# Antibody swaps against a GST N-terminal domain-containing protein

The target is a GST N-terminal domain-containing protein from the Parcubacteria group: MLTLYLQPFCHYCERVLRFISEHELSVHTKDISREASVATELIALGGKRQVPYLIDETAGVSMYESADIIEYLKTHYVH

The starting antibody Fv, with heavy (HC) and light (LC) chains each numbered sequentially: VH: EVQLLESGPELVRLGASVKVSCKASGYTFEDGVMYWVKQSHGKSLEWIGYILPLSGKASYNQKFKGKATLTVDKSSSTAFMHLNSLTSEDSAVYYCARSDLKGYRNIAMAYWGQGTSVTVSS VL: DIVMTQAAPSVPVTPGESVSISCRSSKSFSKYQRDPQLYWFLQRPGQSPQLLIYRVSNRFSGVPDRFSGSGSGTAFTLRISKVEAEDVGVYYCMQKLLRTITFGGGTKLDVK

Structure prediction before any mutation:
Amino acid sequence: MLTLYLQPFCHYCERVLRFISEHELSVHTKDISREASVATELIALGGKRQVPYLIDETAGVSMYESADIIEYLKTHYVH
Amino acid sequence: EVQLLESGPELVRLGASVKVSCKASGYTFEDGVMYWVKQSHGKSLEWIGYILPLSGKASYNQKFKGKATLTVDKSSSTAFMHLNSLTSEDSAVYYCARSDLKGYRNIAMAYWGQGTSVTVSS
Amino acid sequence: DIVMTQAAPSVPVTPGESVSISCRSSKSFSKYQRDPQLYWFLQRPGQSPQLLIYRVSNRFSGVPDRFSGSGSGTAFTLRISKVEAEDVGVYYCMQKLLRTITFGGGTKLDVK
Repeated sequence: MLTLYLQPFCHYCERVLRFISEHELSVHTKDISREASVATELIALGGKRQVPYLIDETAGVSMYESADIIEYLKTHYVH
Repeated sequence: EVQLLESGPELVRLGASVKVSCKASGYTFEDGVMYWVKQSHGKSLEWIGYILPLSGKASYNQKFKGKATLTVDKSSSTAFMHLNSLTSEDSAVYYCARSDLKGYRNIAMAYWGQGTSVTVSS
Repeated sequence: DIVMTQAAPSVPVTPGESVSISCRSSKSFSKYQRDPQLYWFLQRPGQSPQLLIYRVSNRFSGVPDRFSGSGSGTAFTLRISKVEAEDVGVYYCMQKLLRTITFGGGTKLDVK
């Protein structure tokens, strides 16, 4: 299960979302601007308040940086 | 200054339950992450779980699922750990610890309570 | 399932000497984890643990600069230069990997 932490008006988040849409990937999204508790969750998991942040629950891997996220999704989920 | 004050020592019977409290001061309670750690006499530290005070959402070490339950009371800035069905293996010192936020970075377990001794007797 | 191994359960040292304490994880940080969550703690006799090093090499506030951390992948080291008598205690490494937090078994620094 893939989860992407993001927020509105985030250019780097939009780059990741466009990649996800173009390749029809299944990714759950969590908006850190909707609830302060989602931002706290992100900080607890990733160690800093920064978006985009991807979790691959099955692989036990997580990452910041939109470029890293796109590379990871491309390598492991796009054929 | 960040302070975590844990409840006092507990002497409890086999099969009973205990609730350890951890009162926080010197920071905004909701902003951090509260961790719980077990240390059996003469042994290593063992992570139990953490709780996000703002949501009340907890995450557990698989070993402690069903044994420990983490809760918070935001109005009193207090975190709680409930241990059920106590055995001699539960005799330990239990610590609460909380994160420090530095430049929006989470430094885990930066501040520690003094520890609560739990002794399980027959 | 992660195991953090501190191979030396105890290390004797004379004040003024330098010492290194090793920690090895059974699960490496991913190349995508550019800021690995590897921590070092000291527990002095009769005290709560205290944070020394966070994210491999960063000293926490108030920690003397004789403490330094290094490492990558699965192998990490805490170095204590010019050991002082007050450095006696047990040193623990800890790995935070996503939702999993794992402590090492501890290394006792026995200051003579």

All structures and binding changes here are computed predictions, not laboratory measurements.

## CDR-H2 and the light-chain loops

HC Leu52 rests against target Thr40 and Glu41, and LC Tyr32 against target Met63, Asp68 and Tyr72. Does the variant with HC L52V and LC Y32W retain less predicted affinity than the starting design, our first reference?

Result: Yes, it retains less. The tryptophan adds target Val61 and Glu71, but the valine loses Glu41, and LC Lys31 loses its salt bridge to Glu71. Either swap could be responsible.

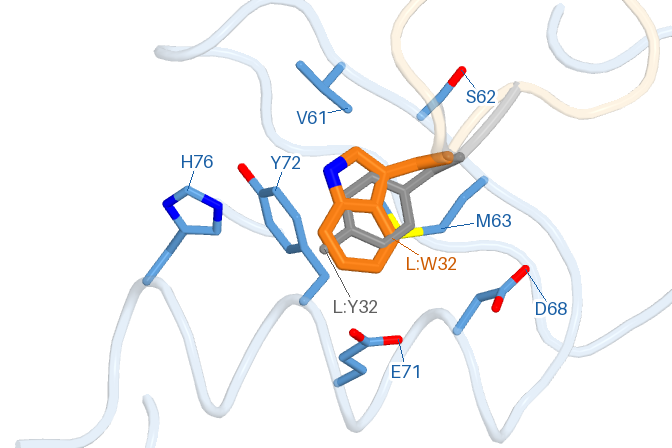
LC Y32W (old side chain gray, new orange) with target Val61, Met63, Asp68, Glu71 and Tyr72 (blue). In every panel, a dashed line is a polar contact in that particular model; the description keeps to bonds found in a majority of the models.

LC Arg34 forms a salt bridge with target Asp68. What is the verdict on LC R34K: tighter, looser or the same predicted binding?

Result: About the same, so the reference stays. Lysine keeps the bridge, suggesting that either positive side chain serves.

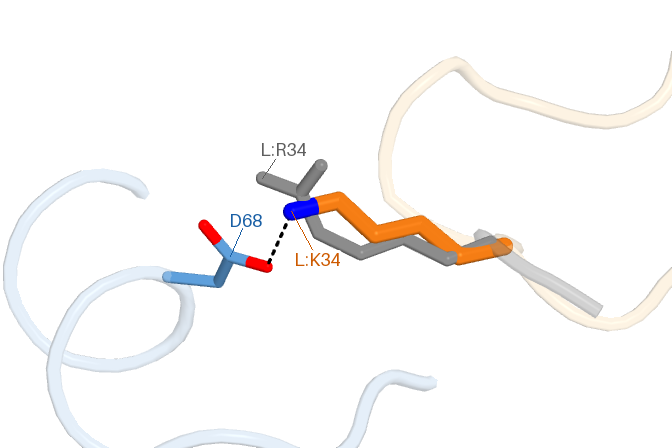
LC R34K with target Asp68.

LC Lys96 hydrogen-bonds to the backbone of target Ala44 and Leu45, while LC Leu98 lies against target Ile55 and Gly60. True or false: LC K96I with LC L98N loosens predicted binding?

Result: True. Isoleucine makes no lasting contact, while asparagine bonds to the Gly60 backbone but leaves Ile55. New contacts from HC Tyr50 and LC Lys27 apparently cannot compensate.

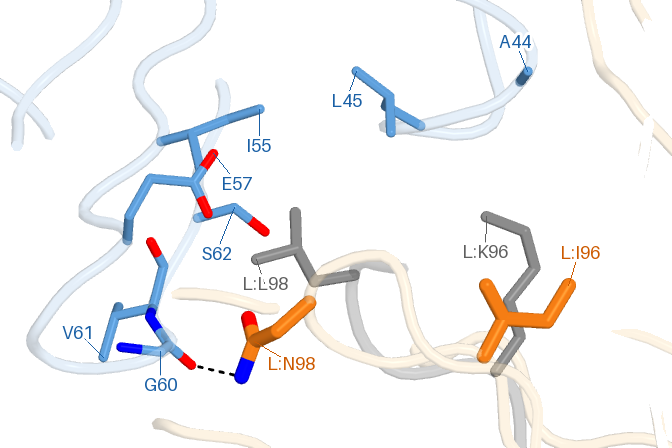
LC K96I and L98N with target Ala44, Leu45, Ile55 and Gly60.

HC Ser55 only grazes target Ser37. Should HC S55Y count as a predicted downgrade?

Result: Yes, a large one. The complex cannot be modelled reliably, so contacts offer no explanation. The ring may simply lack room.

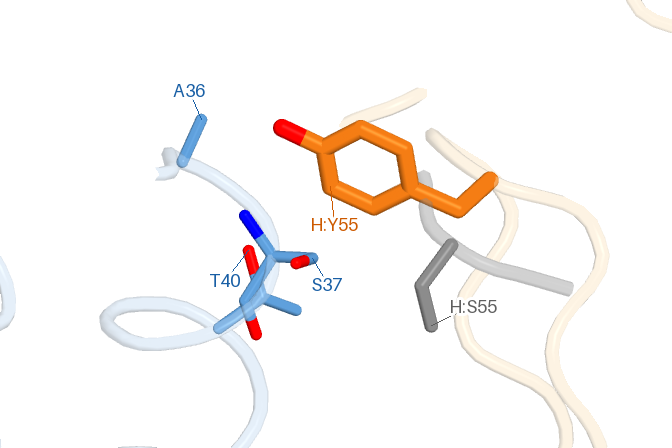
HC S55Y with target Ala36, Ser37 and Thr40.

LC L98Q alone replaces the leucine touching target Ile55 and Gly60. Is this variant expected to bind less well than the reference?

Result: Yes, far less well. No dependable binding arrangement emerges. A polar amide probably suits this nonpolar patch poorly.

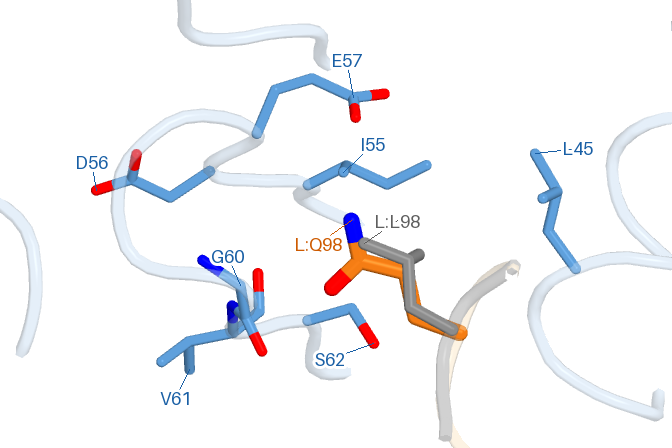
LC L98Q with target Leu45, Ile55 and Gly60.

## CDR-H3 and its light-chain neighbours

HC Tyr104 leans on target Arg49 and shares a backbone hydrogen bond with it, while LC Lys31 pairs with target Glu71. Does HC Y104T with LC K31R leave the target more firmly bound in the prediction?

Result: Yes, more firmly, and this variant becomes the reference. The backbone bond and salt bridge persist, while packing against Arg49 disappears. These contacts neither explain the gain nor single out one swap.

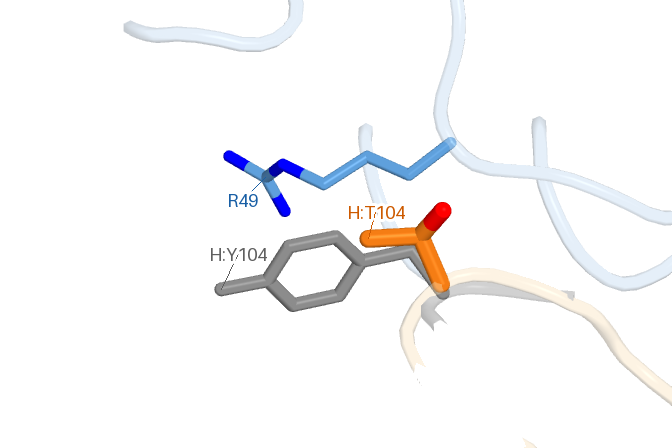
HC Y104T with target Arg49.

LC Tyr32 meets target Met63, Asp68 and Tyr72, while LC Arg99 touches target Leu45 and forms a salt bridge with Glu57. Does LC Y32H with LC R99N retain less predicted affinity?

Result: Yes, much less. The antibody's placement becomes uncertain. A smaller ring and a missing positive charge could both contribute.

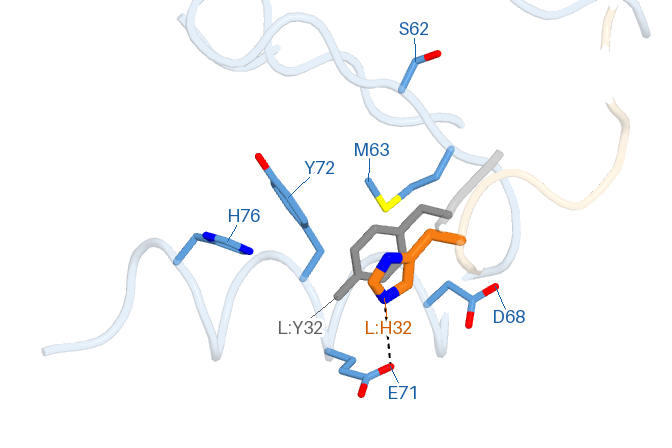
LC Y32H with target Met63, Asp68 and Tyr72.

HC Arg105 lies against target Lys48 despite their like charges, and LC Leu98 covers target Ile55 and Gly60. Is predicted binding tighter, looser or the same with HC R105H and LC L98R?

Result: Far looser. There is no trustworthy model of the contacts. Losing the nonpolar leucine is a plausible cause, given LC L98Q, but the histidine may also matter.

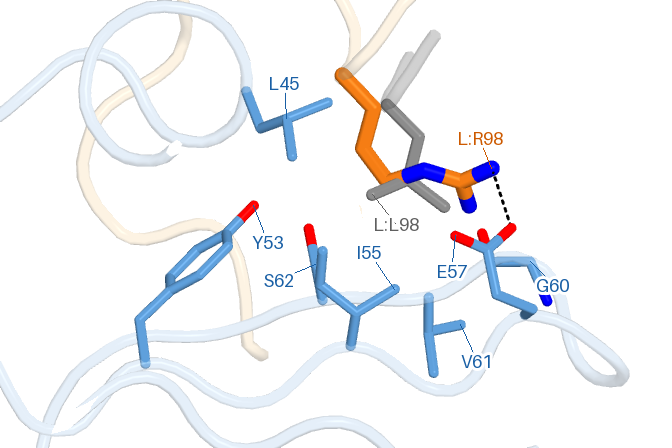
LC L98R with target Leu45, Ile55 and Gly60.

LC Y32F removes the hydroxyl from the ring touching target Met63, Asp68 and Tyr72. True or false: this variant is predicted to bind less tightly?

Result: True. Phenylalanine keeps those neighbours and adds target Glu71, so lost packing is no explanation. The hydroxyl probably suits these acidic surroundings.

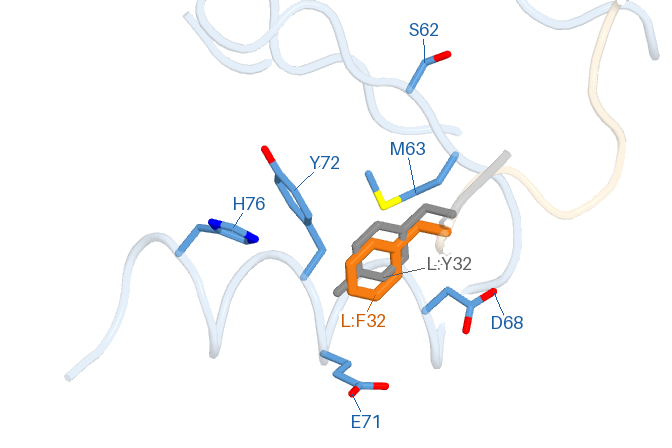
LC Y32F with target Met63, Asp68, Glu71 and Tyr72.

HC Thr104 bonds backbone to backbone with target Arg49, and LC Arg31 pairs with target Glu71. Is HC T104E with LC R31Y a predicted downgrade?

Result: Yes, a downgrade. Glutamate keeps the backbone bond without gaining a salt bridge, and tyrosine merely brushes Glu71. The lost charge pair may matter, though neither swap is tested alone.

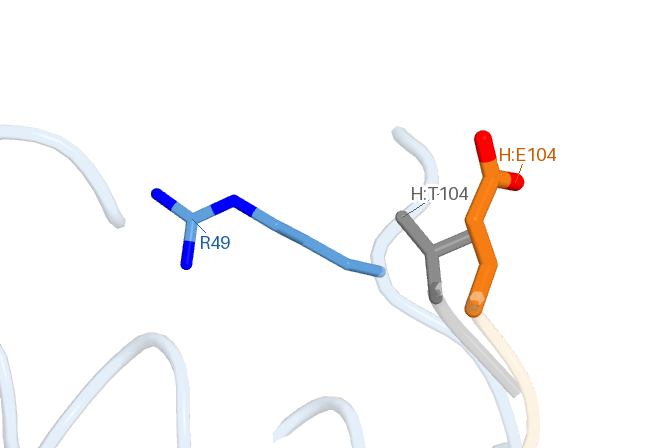
HC T104E with target Arg49.

HC Asn106 touches target Ile43 and Gly47, sharing a backbone bond with the latter, while LC Leu97 has no consistent target contact. Is HC N106S with LC L97Q expected to bind less well?

Result: No, better, and both swaps enter the reference. Serine keeps the Gly47 contacts but leaves Ile43, glutamine finds no stable partner, and LC Lys96 loses its bond to target Leu45. The contacts leave the gain unexplained.

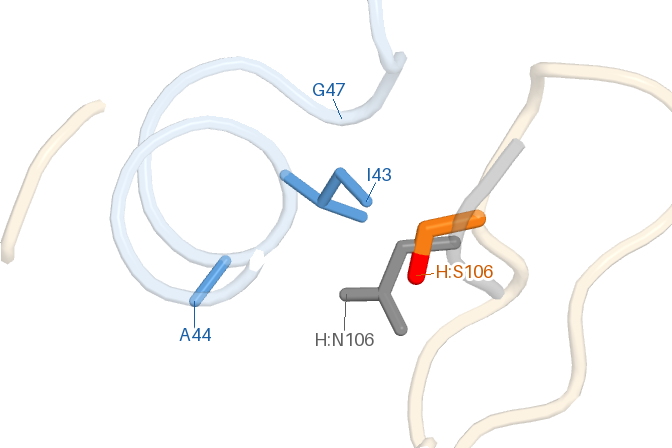
HC N106S with target Ile43, Ala44 and Gly47.

## CDR-L1, CDR-H3 and CDR-H1

LC Gln33 scarcely reaches target Ser62. Does LC Q33E give a firmer predicted hold than the reference?

Result: Yes, firmer, and the swap is carried forward. Glutamate still only skims Ser62, but LC Tyr32 gains a hydrogen bond to target Glu71, and the charges of HC Arg105 and target Lys48 are no longer close. The benefit may be indirect.

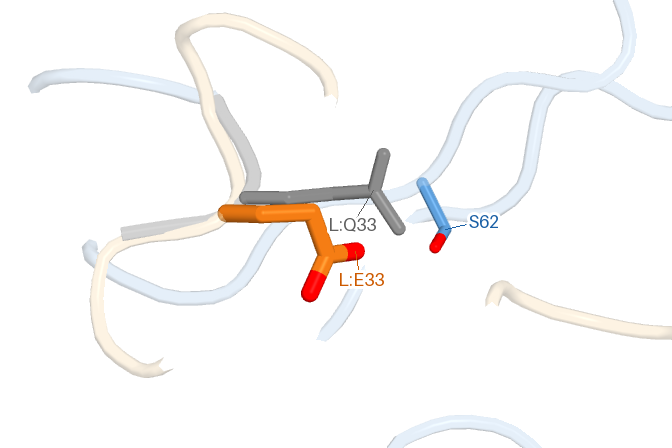
LC Q33E with target Ser62.

LC R34H replaces the arginine paired with target Asp68. Does this variant retain less predicted affinity?

Result: No, about the same, and the reference stands. Histidine hydrogen-bonds to Asp68, although LC Tyr32 loses its bond to target Glu71. A polar partner for Asp68 seems sufficient.

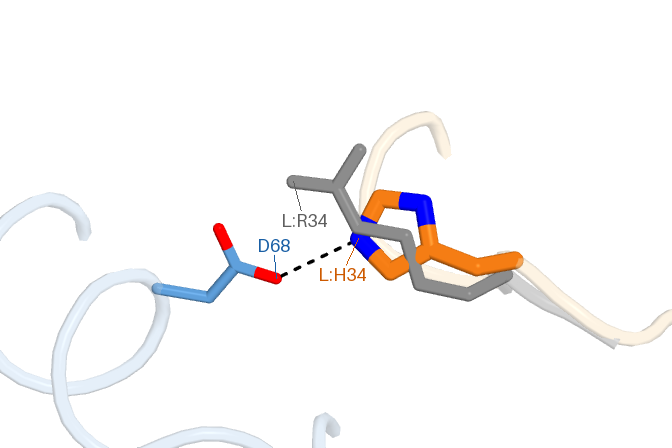
LC R34H with target Asp68.

HC Thr104 holds target Arg49 through the backbone, while LC Gln97 lacks a regular target partner. HC T104Y with LC Q97L restores both starting residues: tighter, looser or the same predicted binding?

Result: Looser. Tyrosine keeps the backbone bond and touches target Lys48, while leucine remains unengaged. HC Tyr50 leaves target Ala44, HC Arg105 leaves Lys48, and LC Tyr32 loses its bond to target Glu71, suggesting a wider shift from either swap.

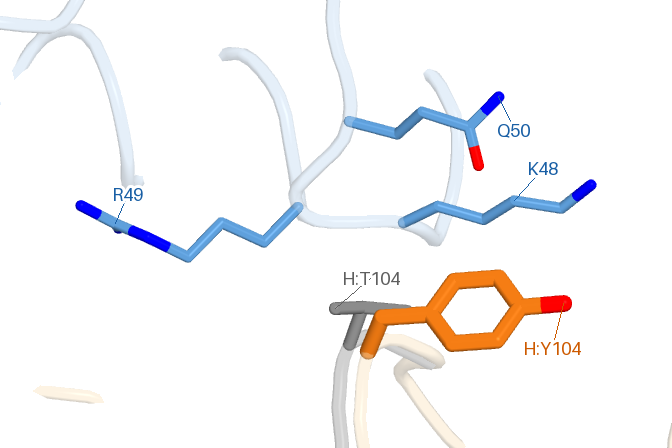
HC T104Y with target Lys48, Arg49 and Gln50.

LC Tyr32 now nestles against target Val61, Met63, Asp68 and Tyr72 and bonds to Glu71. True or false: LC Y32R weakens predicted binding?

Result: True. Arginine keeps only Met63 and Asp68. LC Arg31 also loses its salt bridge, and HC Leu52 and Arg105 lose packing contacts. Positive charge apparently cannot replace the hydroxyl-bearing ring, even beside acidic residues.

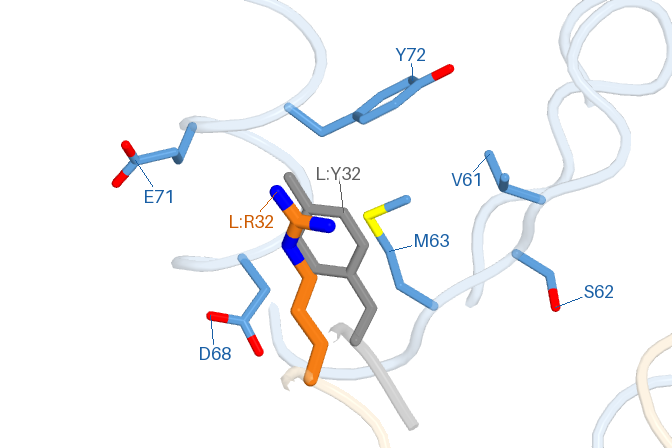
LC Y32R with target Val61, Met63, Asp68, Glu71 and Tyr72.

HC Val33 touches target Ala44, and LC Arg31 bridges to target Glu71. Should HC V33I with LC R31P be considered a predicted downgrade?

Result: No, essentially a lateral move, and it is not kept. Isoleucine adds target Ile43, while proline gives up the bridge. HC Lys57, LC Tyr32 and LC Leu98 also lose contacts, and LC Arg55 nears the like charge of target Lys48. The added packing may offset these costs.

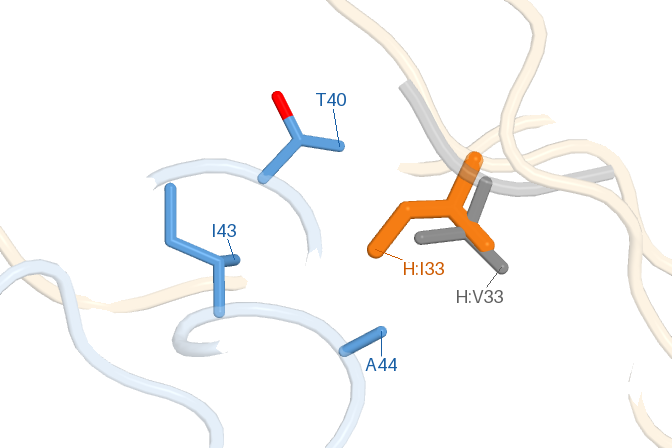
HC V33I with target Thr40, Ile43 and Ala44.

HC T104W puts a large ring on the residue whose backbone bonds to target Arg49. Is this variant predicted to bind less well?

Result: No, about as well, so threonine stays. The backbone bond survives, though HC Arg105 leaves target Lys48. Bulk alone seems to carry little penalty here.

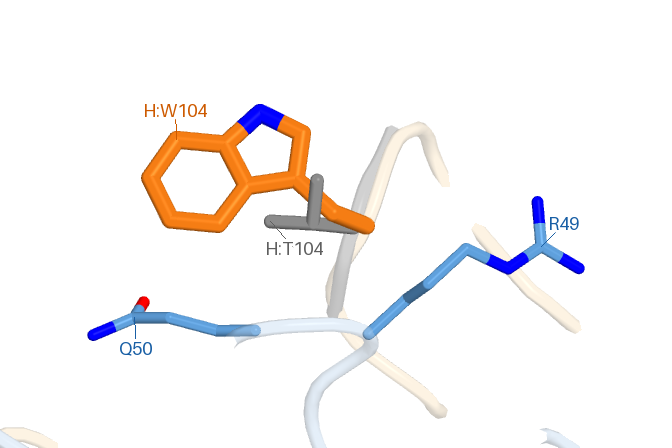
HC T104W with target Arg49 and Gln50.

## The whole interface

The best design, predicted to bind far better than the start, carries HC Y104T and N106S with LC K31R, Q33E and L97Q: VH: EVQLLESGPELVRLGASVKVSCKASGYTFEDGVMYWVKQSHGKSLEWIGYILPLSGKASYNQKFKGKATLTVDKSSSTAFMHLNSLTSEDSAVYYCARSDLKGTRSIAMAYWGQGTSVTVSS VL: DIVMTQAAPSVPVTPGESVSISCRSSKSFSRYERDPQLYWFLQRPGQSPQLLIYRVSNRFSGVPDRFSGSGSGTAFTLRISKVEAEDVGVYYCMQKQLRTITFGGGTKLDVK

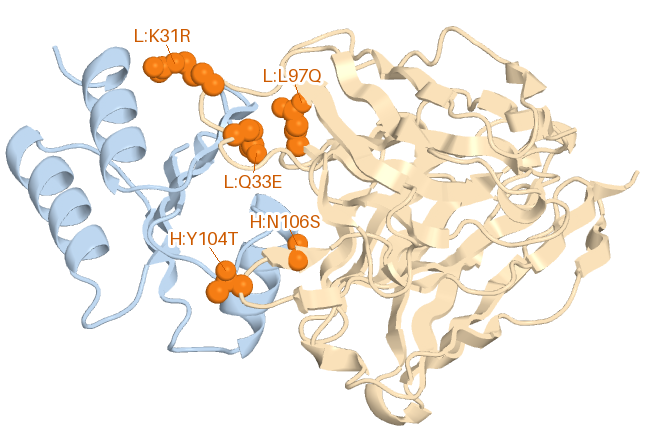
The final complex, with the target pale blue, the binder pale orange and changed side chains as orange spheres.

The predictions favor tyrosine at LC 32, with its ring against target Met63 and Tyr72 and a hydrogen bond to Glu71, and nonpolar leucine at LC 98, against target Leu45, Ile55 and Gly60. They also prefer glutamate to glutamine at LC 33, the only gain traced to a single swap.

Around these, HC Lys57 and LC Arg31, Arg34 and Arg99 pair with target Glu41, Glu71, Asp68 and Glu57, respectively. Not every charge appears essential: LC 34 accepts histidine, and LC 31 accepts proline alongside HC V33I. LC Lys96, HC Thr104 and HC Ser106 bond to the target's backbone, with the latter two favored only as parts of paired swaps.

The predictions argue against a polar residue at LC 98, against replacing LC Tyr32 even with another aromatic, and against a bulky ring at HC 55.